Scientist: The target is the bacterial RQC P-site tRNA stabilizing factor.

Target sequence: MRLDKYLKVSRIVKRRTVANELCDAKHVSVNGKVARASLEIKEGDVIEVSAGGAKRQYKVLKVAENATKEGAADLFEAL

Starting minibinder: SEREVEAYVKILLEILERIASKIESKEIRRKLRKKFSVEVLRRRIRRAHKRGEAFDAFFEIADEMLKFAKREIKKAAQ

In silico complex, binder last:
């Protein structure tokens, strides 16, 4: 699954277009490397979103094509 | 800190310009940049930052930029 889609399905980012723009602006890293929106996300990956000097990290627990609002939080572990 | 506020604003301006680059209408681009001026972004982020909510406000503002642009394009198309 593409990184930008994962961010949207997991509801870390509400809109896929915003997730894409963040990746293009180099504000998203995966496993310590700046990641393109097209990067394939796998279980165990650590996603880092940086903005305004704040960094938030998310460990990928599940990769699913769809999730309910309630189920989306089960897709990752906020670190 | 003001450094953190400016970092959020910088990213929002980058997103704004990417949205604007996809819009052919100068009028819509002008409205977009006026609605989400540097001063507006600073004020909104600074207020949210005082409440510990700058990260959430950042995503909300980015979403508003996209919604506003879509709305203006739809209006121009009739």
């Amino acid at each position: 699954m593409r990184l930008d889609k994962y961010l949207k399905v997991s509801r870390i980012v509400k809109r896929r277009t915003v997730a894409n723009e963040l990746c293009d602006a180099k504000h998203v890293s995966v496993n310590g490397k700046v990641a393109r929106a097209s990067l394939e996300i796998k279980e165990g990956d650590v996603i880092e979103v940086s903005a305004g000097g704040a960094k938030r990290q998310y460990k990928v627990l599940k990769v699913a094509e769809n999730a309910t609002k309630e189920g989306a939080a089960d897709l990752f572990e906020a670190l | 800190s003001e450094r953190e506020v400016e970092a959020y604003v910088k990213i929002l301006l980058e997103i704004l310009e990417r949205i604007a680059s996809k819009i052919e209408s100068k009028e819509i681009r002008r409205k977009l940049r006026k609605k989400f001026s540097v001063e507006v972004l600073r004020r909104r982020i600074r207020r949210a930052h005082k409440r510990g909510e700058a990260f959430d406000a950042f995503f909300e503002i980015a979403d508003e930029m996209l919604k506003f642009a879509k709305r203006e394009i739809k209006k121009a198309a009739q």

Colleague: All the structures and binding effects here are computed predictions, not measurements.

Scientist: The first trial is K22R, in binder helix 1. What happens?

Colleague: It ties with the start in silico. Neither version settles into a reliable position on the target, so there are no contacts to compare, and the start remains the current lead.

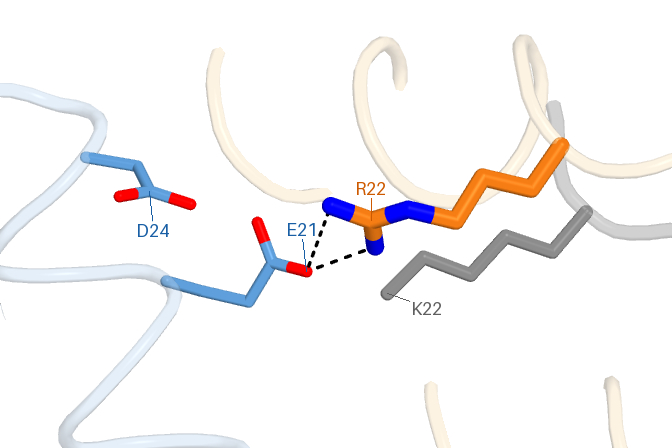
K22R is shown with the old side chain in gray, the new one in orange, and target Glu21 and Asp24 in blue. Only one of the repeated predictions is pictured each time, with dashes for its possible hydrogen bonds; the text counts only contacts that most of the models share.

Scientist: What about K74R, in helix 4?

Colleague: No change is expected, and Lys74 stays. The swap preserves the positive charge, and the binder's placement is still uncertain.

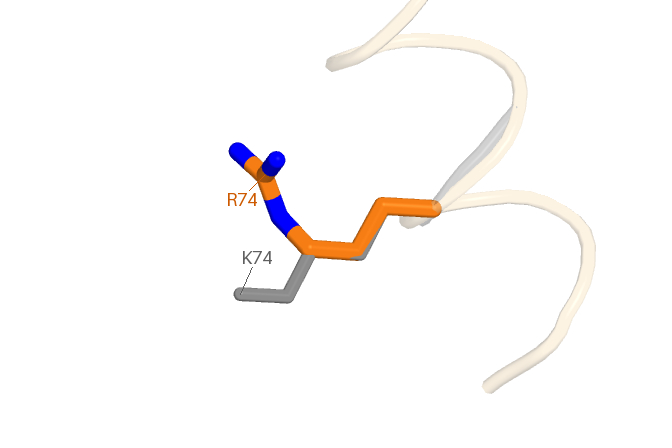
K74R is shown with the old binder laid onto the new pose and no target residue near enough to draw.

Scientist: And R18M, in helix 1?

Colleague: It comes out level and is dropped. With no dependable pose before or after, the tie says little about whether that charge matters.

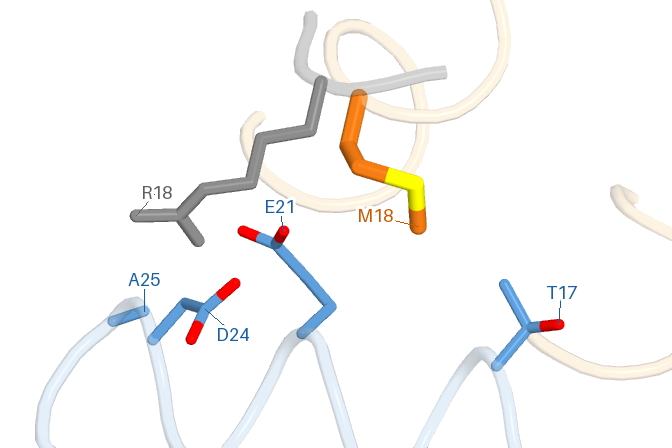
R18M is shown with target Thr17, Glu21, Asp24 and Ala25.

Scientist: How does K22R do together with K70R, in helix 4?

Colleague: The pair is predicted to be neutral, so neither is kept. Both sites stay positive, and no clear binding mode emerges.

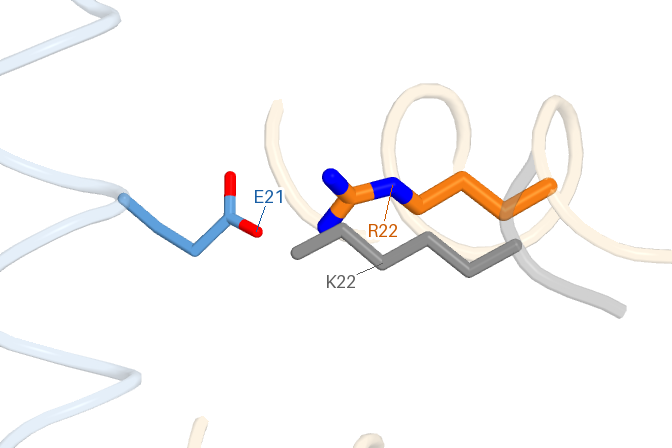
K22R is shown with target Glu21.

Scientist: What about F59L with K70E, both in helix 4?

Colleague: This pair outperforms the start in silico and becomes the current lead. The binder now has a defined pose, in which its Leu59 grazes target Ile12 and Leu22 and its Glu70 just reaches target Thr17. A smaller hydrophobic side chain may fit better, and an acid may suit this basic stretch of the target, but the trial cannot separate the two.

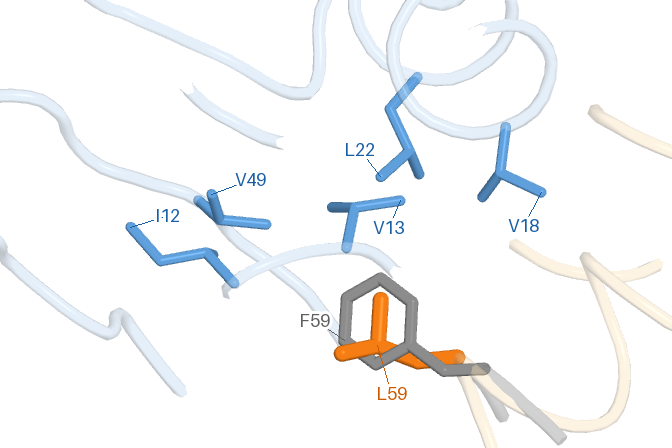
F59L is shown with target Ile12, Val13, Val18, Leu22 and Val49.

Scientist: What does F55K do, in the same helix?

Colleague: It is expected to hurt badly. Binder Phe55 rests against target Val49, Ala51 and Arg56, and with lysine the pose becomes uncertain again. A positive charge probably sits poorly on a nonpolar patch beside an arginine, so Phe55 stays.

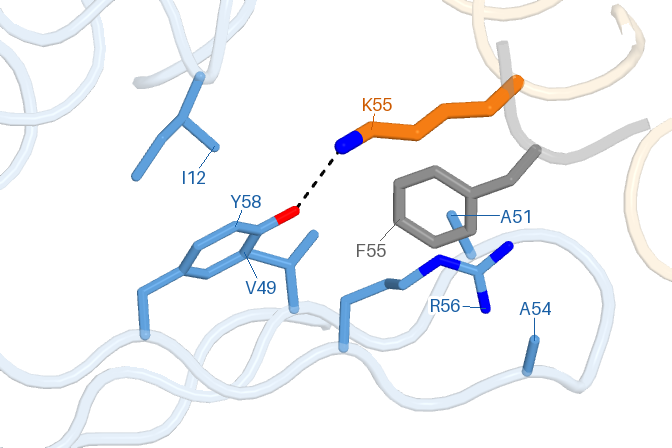
F55K is shown with target Ile12, Val49, Ala51, Ala54, Arg56 and Tyr58.

Scientist: And R18W?

Colleague: It underperforms the current lead by a wide margin in silico. Binder Arg18 forms salt bridges with target Glu21 and Asp24, hydrogen-bonds to the Asp24 backbone, and lies against Asp24 and Ala25. With tryptophan there is no reliable pose, plausibly because a bulky neutral ring cannot pair with those acids. The arginine is retained.

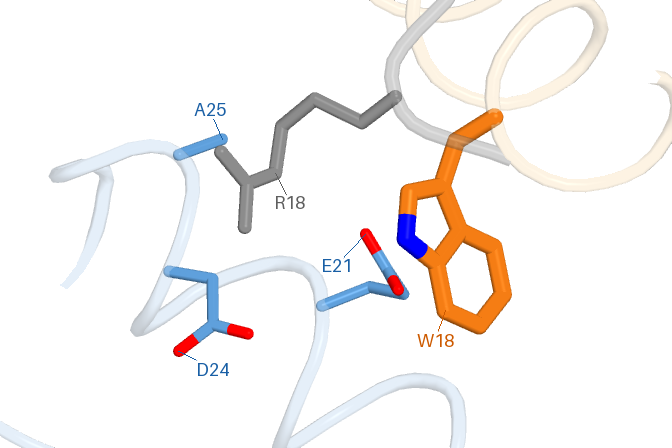
R18W is shown with target Glu21, Asp24 and Ala25.

Scientist: How does K22R fare on the current lead?

Colleague: Here it is expected to help greatly, and it is carried forward. Either residue makes a salt bridge with target Glu21, but the surroundings shift. Binder Ile15, Phe55 and Lys67 gain packing against target Glu21, Ala54 and Arg15 respectively, while binder Arg18 loses its bridge to target Asp24. Arginine's broader charged group may seat the helices better, which apparently matters only once the binder has a defined pose.

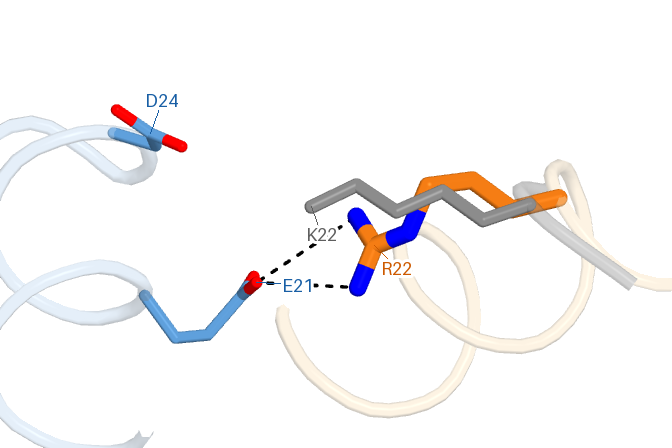
K22R is shown with target Glu21 and Asp24.

Scientist: What about K67R, in helix 4?

Colleague: The prediction is essentially unchanged, so Lys67 stays. Both side chains lie against target Arg15, putting like charges close together. A salt bridge appears between binder Asp56 and target Arg56 without evident benefit.

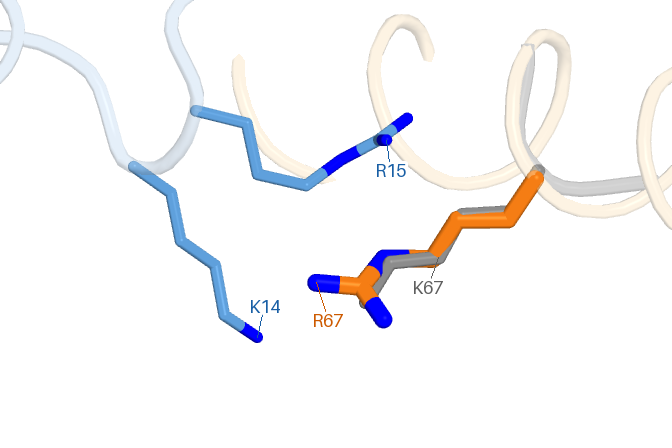
K67R is shown with target Lys14 and Arg15.

Scientist: And E4S, early in helix 1?

Colleague: That swap underperforms severely in silico and is discarded. Binder Glu4 only brushes target Gly52, whereas serine hydrogen-bonds to its backbone. Binder Asp56 and Asp63 gain contacts with target Arg56 and Lys14 respectively, and binder Arg18 slips off target Ala25. These changes don't explain so large a loss.

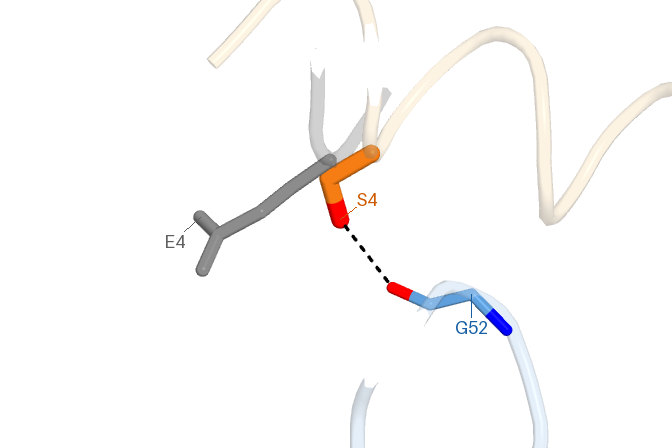
E4S is shown with target Gly52.

Scientist: What happens with R18L?

Colleague: Leucine is expected to hurt a great deal, so Arg18 stays. Packing against target Asp24 and Ala25 survives, but the salt bridge to Glu21 and the hydrogen bond to the Asp24 backbone vanish. Binder Ile15, Phe55 and Asp63 also lose some packing. As with tryptophan, this suggests that a docked binder needs arginine's polar interactions here.

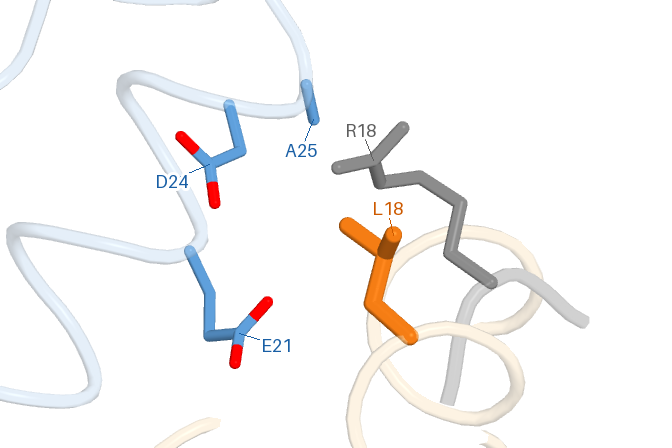
R18L is shown with target Glu21, Asp24 and Ala25.

Scientist: How about I73V, in helix 4?

Colleague: It matches the current lead in silico and is not adopted. Neither side chain touches the target consistently. The bridge from binder Asp56 to target Arg56 appears again, with no overall gain.

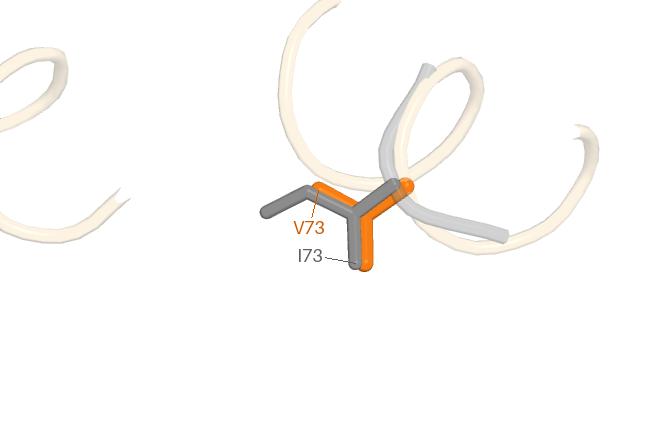
I73V is shown with no target residue close enough to draw.

Scientist: And A62V, in that same helix?

Colleague: In silico it far outperforms the current lead and replaces it. Binder Ala62 makes no lasting contact, while valine lightly touches target Val18 and Glu21. Binder Asp56 also pairs with target Arg56, though that has accompanied neutral and harmful swaps too. Valine may fill a small gap, but such light contact hardly accounts for the size of the gain.

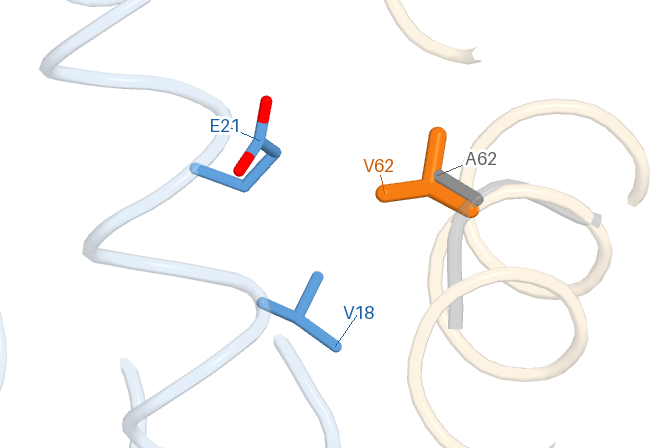
A62V is shown with target Val18 and Glu21.

Scientist: What does F55L do?

Colleague: It is expected to hurt, and Phe55 is kept. The ring now spans target Val49, Ser50, Ala51, Ala54 and Arg56, whereas leucine holds only Arg56. Being hydrophobic seems insufficient, and these strands probably need a broad, flat side chain to cover them.

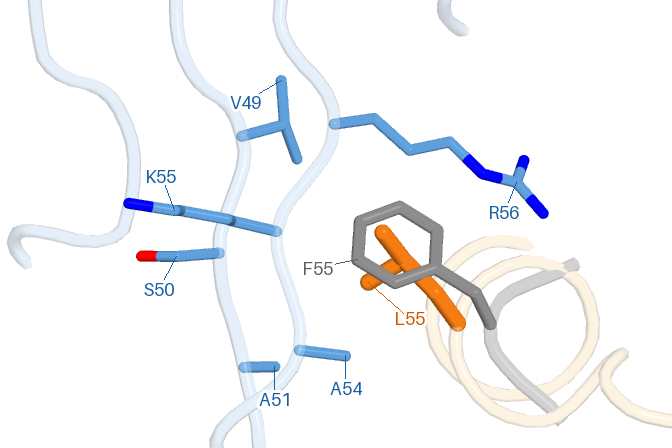
F55L is shown with target Val49, Ser50, Ala51, Ala54, Lys55 and Arg56.

Scientist: And E70R?

Colleague: The charge reversal underperforms in silico, so Glu70 remains. In the current lead that glutamate forms a salt bridge with target Arg15, while arginine finds no stable partner, perhaps because it is repelled. New packing between binder Asp63 and target Arg15 does not appear to compensate.

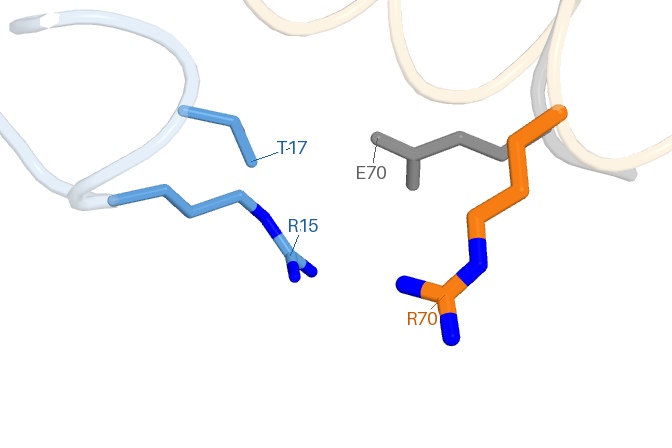
E70R is shown with target Arg15 and Thr17.

Scientist: What about I11D, in helix 1?

Colleague: Aspartate is expected to help, and it joins the current lead. Binder Ile11 sits against target His27 and Ala51. Aspartate keeps the His27 contact and trades Ala51 for a hydrogen bond to the backbone of target Gly52, while binder Ile15 gains packing against target Ala25. A short polar side chain seems to suit the accessible backbone of this loop.

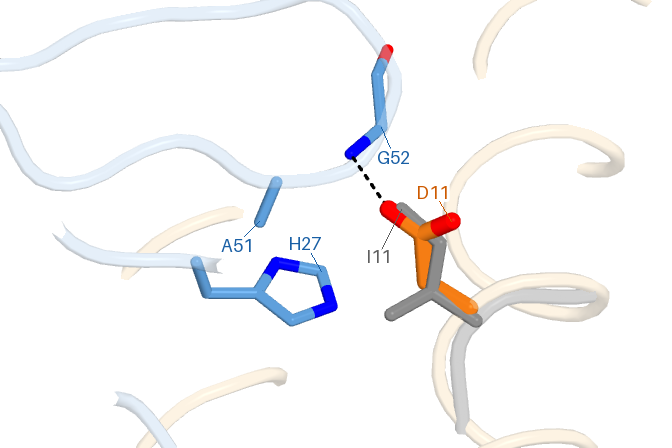
I11D is shown with target His27, Ala51 and Gly52.

Scientist: How does D11N compare?

Colleague: The two are about even in silico, and Asp11 stays. Asparagine keeps both the contact with target His27 and the bond to target Gly52, suggesting that hydrogen bonding matters more here than charge.

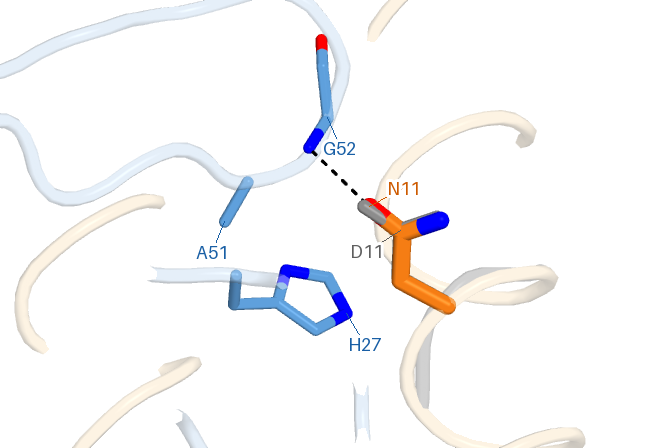
D11N is shown with target His27, Ala51 and Gly52.

Scientist: And E60H, in helix 4?

Colleague: It is expected neither to help nor to hurt, so Glu60 is kept. The salt bridge to target Lys14 gives way to a glancing contact, which suggests that this bridge contributes little.

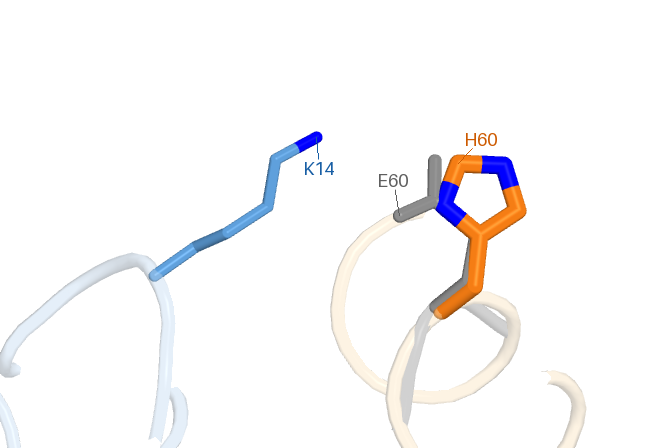
E60H is shown with target Lys14.

Scientist: Which design is best overall?

Colleague: The one carrying I11D, K22R, F59L, A62V and K70E. It far outperforms the start in silico, and its interface is predicted with confidence.

Final sequence: SEREVEAYVKDLLEILERIASRIESKEIRRKLRKKFSVEVLRRRIRRAHKRGEAFDAFLEIVDEMLKFAEREIKKAAQ

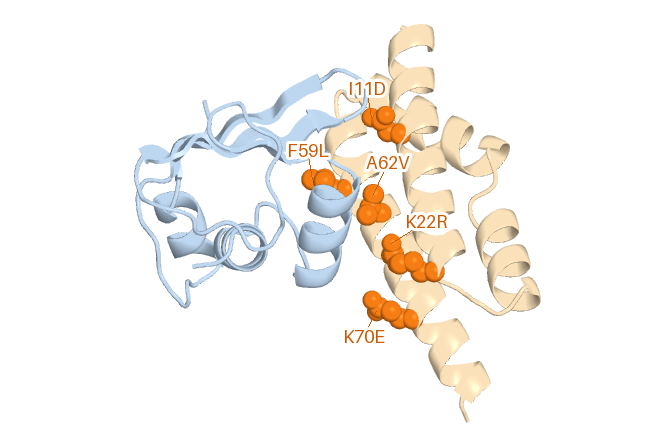
The final complex is shown with the target in pale blue, the binder in pale orange, and side chains that differ from the start as orange spheres.

Scientist: So what does this target want from a binder?

Colleague: The predictions favor an interface built from binder helices 1 and 4. Helix 1 does best with arginines at 18 and 22 facing target Glu21, and with aspartate or asparagine at 11 to bond with the target's Gly52 backbone. On helix 4, they favor phenylalanine at 55 across the target's strands, valine at 62 near target Val18, and an acid at 70 opposite target Arg15. Leucine at 59 is part of the favored design, though never tested alone.

They disfavor hydrophobic replacements for binder Arg18, a smaller or charged residue at 55, a positive charge at 70 and, for unclear reasons, serine at 4. Binder positions 60, 67 and 73 tolerate the swaps tried, so predicted binding seems to depend more on covering the target's nonpolar patch and meeting its Glu21 and Arg15 with opposite charges.